The target is cyclic pyranopterin monophosphate synthase from Pseudomonadota: MPAGGAPSHQYRMIDVGGKNITRRRAIATGRIRLGPVAYPMVRDRRLPKGDPLVLAETAGILAAKKTADLIPLCHPLGLDHVVVAFEFDPAGESVSVFCQASTSARTGVEMEALAGAQTALLTIWDLAKQVEPALAIDGIRLVLKEGGKSGRWIHPDGLPDLPADFVARDSNGPLGDVPNE

The starting design is a 69-residue minibinder: DDSDERLKARLSFMVEYFSKQGVDEEDLKEVVQIIMKNNGFDPGSLTISEFIDLFLELEEYFKERRRRQ

Predicted starting complex, target first:
């Protein structure tokens, strides 16, 4: 992996040209705690400025595609597919965001997935702050990455429940077992 | 299934985004029409993927125009 073995004097300029192009996929997540007033407004897509989830989805996809502009040591990558999806937790009065990035590349897409998830959360924050100033974002993490020589990695806490309409694409086959039993 | 409402929301966001950057609305409409035509996008059924492509191309166009001025 290019990130793990670079000489110190060549750290920023790791040459990945000798690596094979493979299918790369990553899924990242995070959660925004909205509280009893903002949660139903976000769930129902009815904040004063309108639907925050449309904007969050849009902003997340844009951020994933622009990650190299923000993270100095990330290589510019063309992404084949970015998906942003949401899961609602009524008991926690919170929304989880999932961002999947995938492409064929010589390096992974975990930073793109993380940037997309976090920017979607910040967009929800920005629109919800007018009705709830005490917002909190937590649980930001990489959930899954696949591709390259390392194969598939899953966060030690396991795969969370993915949104019903969120379908992760995997060039090596479908996702592993999703706990619903 | 509110695909038309979501498309309207994305387009409204795009208009607001470029307006805040000082882009004249008539200029935006002209460039949007050119990009849509060049890519074969249907304004009545723009997918989110096509919208993102449109948005990024617009951003690059106006960034370059500002640099030349």
């Amino acid at each position: 992996m290019p990130a793990g073995g670079a000489p110190s004097h060549q750290y920023r300029m790791i040459d990945v040209g000798g690596k094979n192009i493979t299918r790369r996929r990553a899924i990242a997540t995070g959660r925004i705690r909205l509280g009893p007033v903002a949660y139903p407004m976000v769930r129902d897509r009815r904040l004063p400025k309108g639907d925050p989830l449309v904007l969050a989805e849009t902003a997340g996809i844009l951020a994933a595609k622009k990650t190299a502009d923000l993270i100095p040591l990330c290589h510019p990558l063309g992404l084949d597919h970015v998906v942003v999806a949401f899961e609602f937790d009524p008991a926690g009065e919170s929304v989880s965001v999932f961002c999947q990035a995938s492409t064929s590349a010589r390096t992974g897409v975990e930073m793109e997935a993380l940037a997309g998830a976090q920017t979607a959360l910040l967009t929800i924050w920005d629109l919800a702050k007018q009705v709830e100033p005490a917002l909190a974002i937590d649980g930001i993490r990489l959930v899954l990455k696949e591709g390259g020589k390392s194969g598939r990695w899953i966060h030690p806490d396991g795969l969370p429940d993915l949104p019903a309409d969120f379908v992760a694409r995997d060039s090596n086959g479908p996702l592993g077992d999703v706990p619903n039993e | 299934d509110d695909s038309d409402e979501r498309l309207k929301a994305r387009l409204s966001f795009m208009v607001e985004y470029f307006s805040k950057q000082g882009v004249d609305e008539e200029d935006l409409k002209e460039v949007v029409q050119i990009i849509m035509k060049n890519n074969g996008f249907d304004p009545g059924s723009l997918t989110i993927s096509e919208f993102i492509d449109l948005f990024l191309e617009l951003e690059e166009y106006f960034k370059e125009r500002r640099r030349r001025q």

The site is a helical stretch of the target, where Val54, Leu55, Thr58, Ile61 and Leu62 lie among the charged Glu57, Lys65 and Lys66, with loop residues Arg45 and Asp51 nearby. The binder meets it with helices 1 and 3. Every structure and outcome here is computed, and no affinity is measured.

What does the mutation A9I do in binder helix 1, where Ala9 touches only target Val54? The design is predicted to bind better and becomes the running best. Ile9 reaches target Asp51, Val54 and Leu55, probably filling space that a methyl group leaves empty. Binder Phe13 also gains contact with target Leu62, and binder Phe51 with target Thr58.

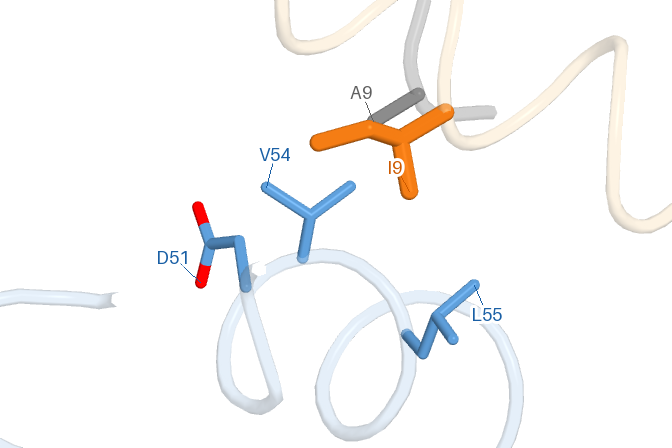
A9I is shown beside target Asp51, Val54 and Leu55, with the old side chain gray, the new one orange and target residues blue. The close-ups each come from a single predicted structure, whose polar contacts are dashed; the text counts only contacts that most of the models share.

Binder Arg6, in the same helix, rests on target Val54 near the like charge of target Arg45, so how does R6F fare? It underperforms in silico and is dropped. Phe6 lies against both residues and removes the charge pairing, so the contacts do not explain the loss.

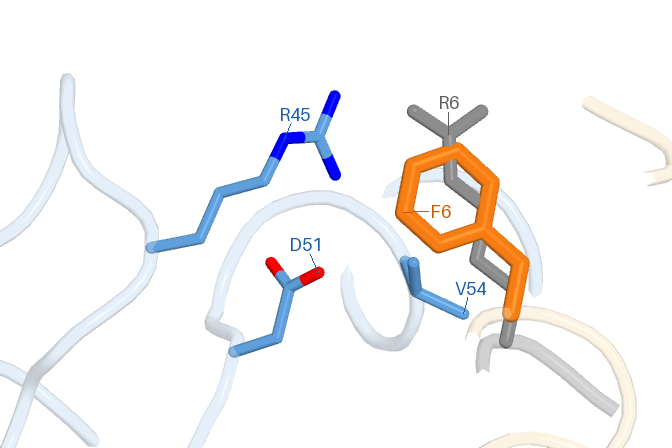
R6F is shown with target Arg45, Asp51 and Val54.

What about R6K together with F13M, replacing that arginine and a helix 1 ring that touches target Leu55, Thr58 and Leu62? The pair is predicted to improve binding, and both mutations carry forward. Lys6 keeps the arginine's neighbors, while Met13 touches only Leu55. Flexible side chains may settle more comfortably here, but neither mutation can be credited separately.

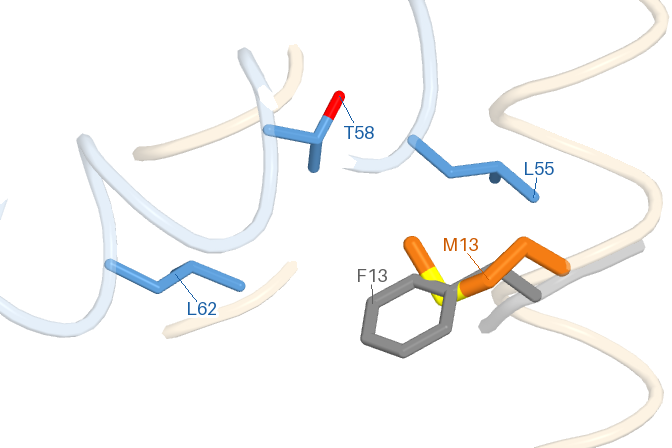
F13M is shown with target Leu55, Thr58 and Leu62.

Binder Ile9 sits against target Asp51, Val54 and Leu55; what follows from I9F? This is a poorer predicted binder, and isoleucine stays. Phe9 keeps those partners and adds target Gly50. A rigid ring may fit beside the loop less well, despite touching more of it.

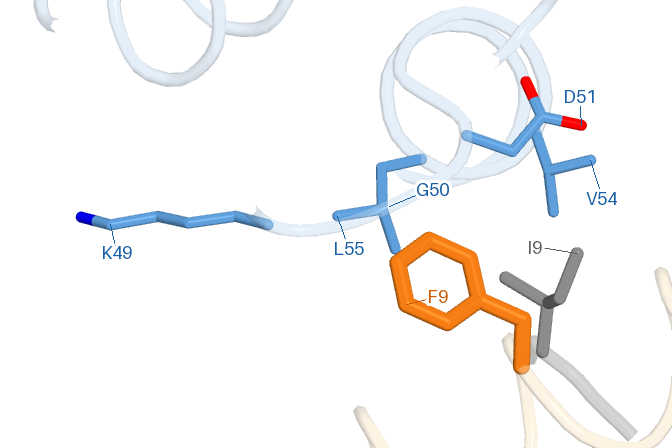
I9F is shown with target Lys49, Gly50, Asp51, Val54 and Leu55.

In binder helix 3, Ile52 lies across target Ile61, Leu62 and Lys65. How does it respond to I52V? Predicted binding is about the same, and the running best keeps isoleucine. Val52 holds the same partners, and binder Leu56 picks up target Lys65. The missing methyl group seems dispensable.

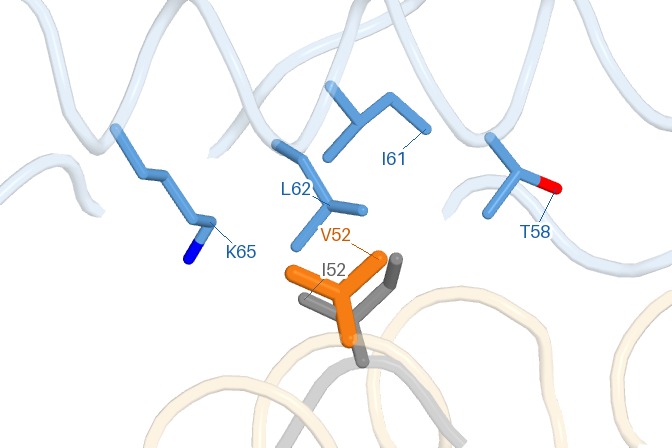
I52V is shown with target Thr58, Ile61, Leu62 and Lys65.

What happens when I9W replaces binder Ile9, still against target Asp51, Val54 and Leu55? The variant is predicted to bind worse and is set aside. Trp9 touches target Lys49, Gly50 and Asp51 but leaves Val54 and Leu55, while binder Met13 gains target Thr58. The indole is probably too bulky for the hydrophobic spot that isoleucine covers.

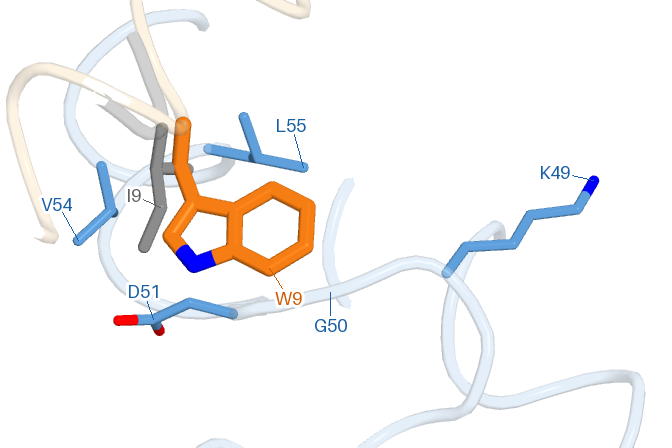
I9W is shown with target Lys49, Gly50, Asp51, Val54 and Leu55.

Binder Phe51, in helix 3, leans on target Thr58. What comes of F51T? It is predicted to impair binding severely, so phenylalanine remains. Thr51 has no lasting contact with the target, although binder Met13 now reaches Thr58. The short, polar side chain probably leaves a gap, and the ring may also brace the binder's own helices.

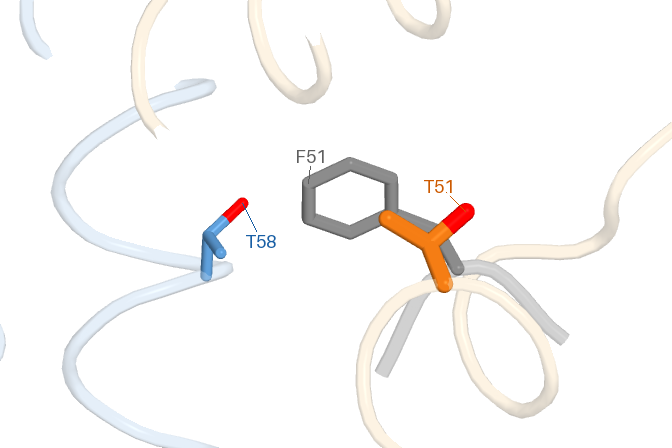
F51T is shown with target Thr58.

How do I9N and I52R act together, given that binder Ile9 covers target Asp51, Val54 and Leu55, and binder Ile52 covers target Ile61, Leu62 and Lys65? The design is a far poorer predicted binder, and neither mutation is kept. It cannot be placed reliably on the target. Polar groups at two hydrophobic contacts are a plausible cause, though their shares cannot be separated.

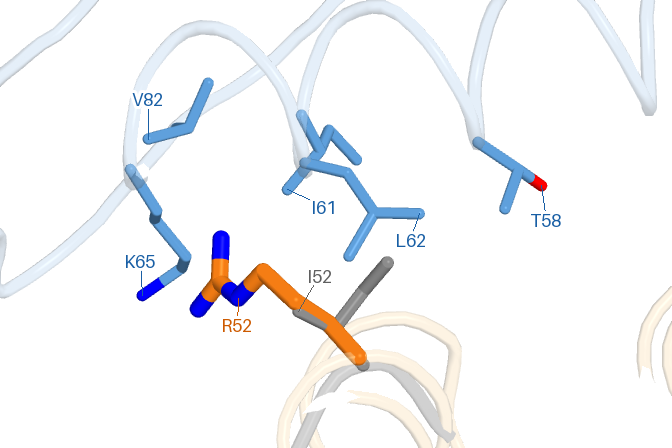
I52R, laid onto the earlier design's pose, is shown with target Thr58, Ile61, Leu62, Lys65 and Val82.

Binder Glu59, in helix 3, forms a salt bridge with target Lys66; where does E59K lead? Predicted binding is much worse, and glutamate stays. No dependable binding arrangement emerges. The likely reason is that an attraction has become a repulsion between lysines.

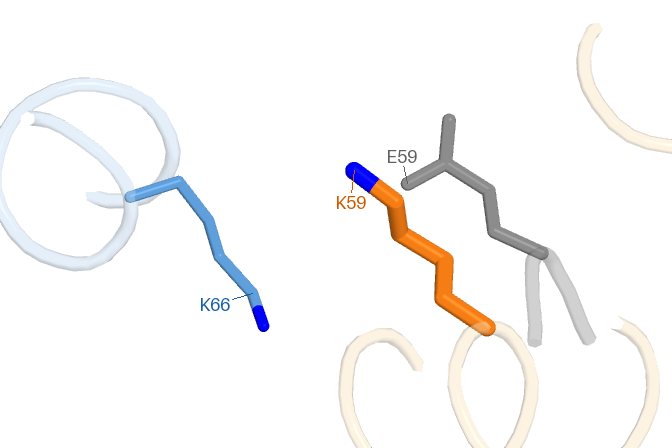
E59K is shown with target Lys66.

And I9E, which puts an acid where binder Ile9 meets target Asp51, Val54 and Leu55? It underperforms the running best in silico and is discarded. Glu9 retains Asp51 and Val54 but loses Leu55, while binder Met13 gains target Thr58. A carboxylate probably suits neither the hydrophobic surface nor the neighboring aspartate.

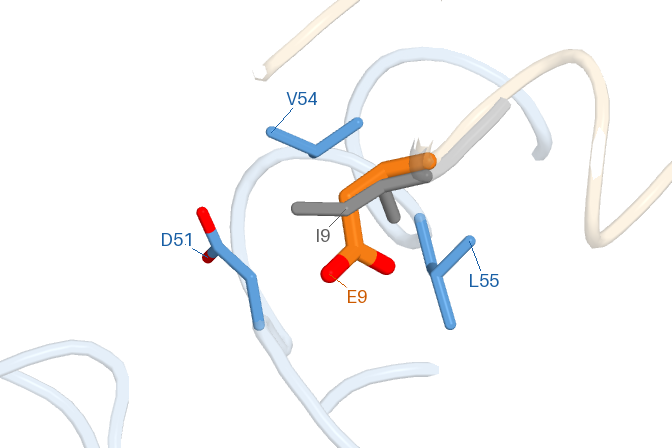
I9E is shown with target Asp51, Val54 and Leu55.

What does the isomer swap I52L do to binder Ile52's contact with target Ile61, Leu62 and Lys65? It is predicted to bind far worse, so isoleucine remains. Leu52 keeps Ile61 and Leu62 but loses Lys65, and binder Lys6 is no longer near target Arg45. Since valine is tolerated, the position may need branching at the beta carbon, next to the backbone, which leucine lacks.

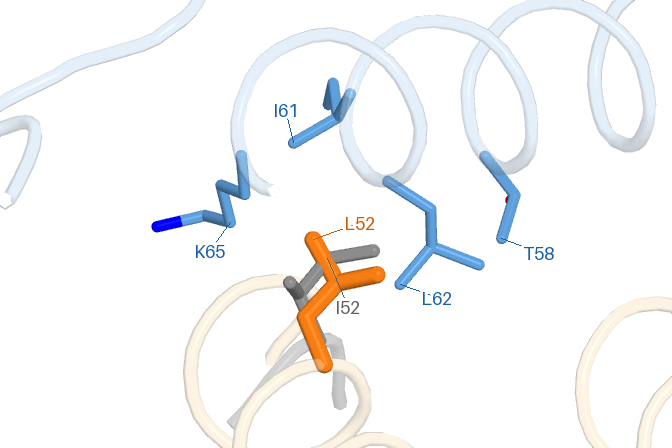
I52L is shown with target Thr58, Ile61, Leu62 and Lys65.

Binder Ile48, also in helix 3, touches target Glu57 and Ile61, while binder Ile52 spans target Ile61, Leu62 and Lys65. What if I48K and I52K come together? The pair is predicted to impair binding greatly and is rejected. The binder's position becomes uncertain. Burying charges against Ile61, with Lys65 close by, is probably costly, but this step isolates neither mutation.

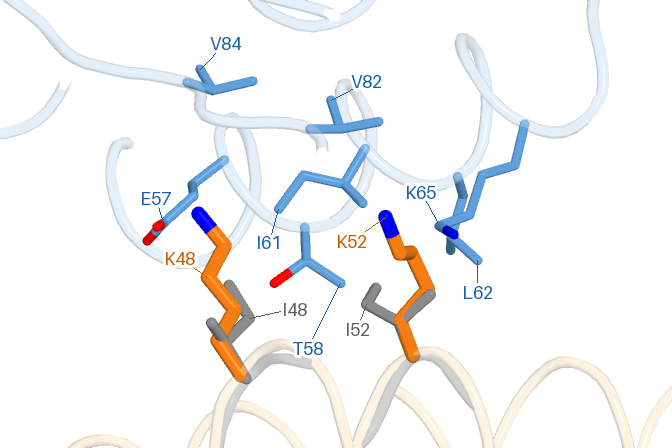
I48K and I52K, laid onto the earlier design's pose, are shown with target Glu57, Thr58, Ile61, Leu62, Lys65, Val82 and Val84.

One turn along from position 52, binder Leu56 rests on target Leu62. How does L56D compare? It is a much poorer predicted binder, and leucine is retained. Asp56 forms a salt bridge with target Lys65 but gives up Leu62. An exposed ion pair apparently cannot repay the lost hydrophobic packing, and aspartate is also a weak helix former.

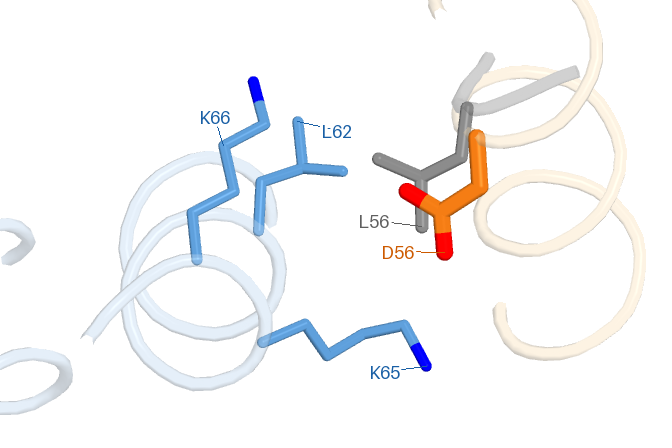
L56D is shown with target Leu62, Lys65 and Lys66.

Binder Glu5, in helix 1, makes no consistent contact with the target. What is the effect of E5R? It outperforms the running best in silico and takes its place. Arg5 forms a salt bridge with target Asp51, which seems to outweigh its closeness to target Arg45, a like charge.

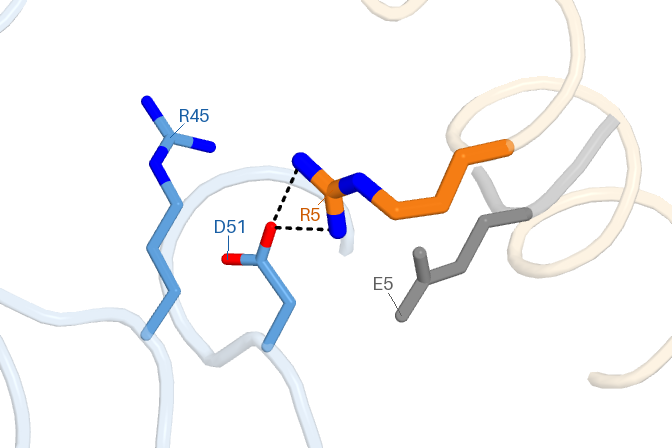
E5R is shown with target Arg45 and Asp51.

What of I48V with S49N in helix 3, where binder Ile48 touches target Glu57 and Ile61 and binder Ser49 has no regular partner? The combination is predicted to bind worse and is not adopted. Val48 keeps both contacts, and Asn49 makes a hydrogen bond to the backbone of target Val82. Valine may pack less fully, but the contacts leave the loss unexplained, and either mutation could be responsible.

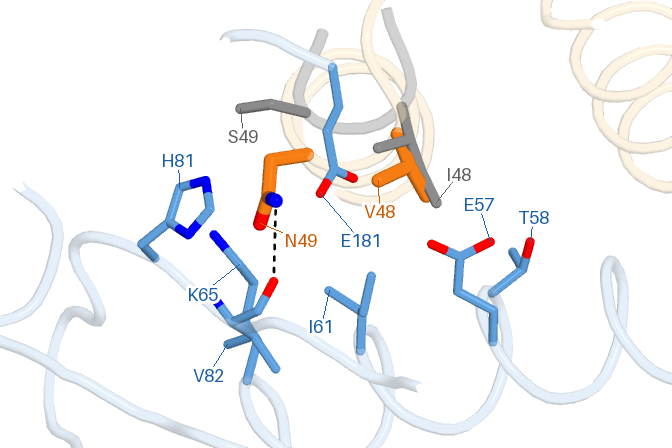
I48V and S49N are shown with target Glu57, Thr58, Ile61, Lys65, His81, Val82 and Glu181.

The best design overall carries E5R, R6K, A9I and F13M. It is predicted to bind far better than the start, with a confidently modelled interface.

Its sequence is: DDSDRKLKIRLSMMVEYFSKQGVDEEDLKEVVQIIMKNNGFDPGSLTISEFIDLFLELEEYFKERRRRQ

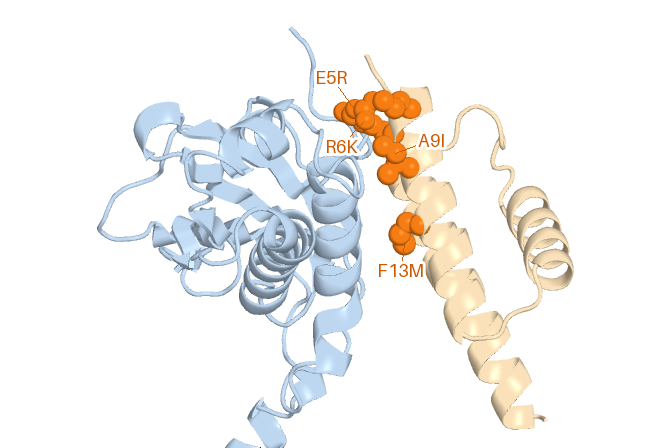
The final complex is shown with the target pale blue, the binder pale orange and the side chains that differ from the start as orange spheres.

So what does this target want? The predictions favor a closely fitted hydrophobic center with complementary charges at its ends. In binder helix 1, that means isoleucine at position 9 over target Val54 and Leu55, and arginine at 5 for target Asp51. Binder Lys6 and Met13 are favored as a pair, and binder Arg10 keeps its untested salt bridge with target Glu57.

In binder helix 3, the predictions favor phenylalanine at 51 against target Thr58, isoleucine or valine at 52 against target Ile61, Leu62 and Lys65, leucine at 56 against target Leu62, and an acid at 59 facing target Lys66. Binder Ile48 and the untested Phe55 complete the hydrophobic face. The computed results argue against large rings or an acid at binder position 9, phenylalanine at 6, a small polar residue at 51, leucine at 52, a positive charge at 59, and trading the central hydrophobic contacts for charged ones.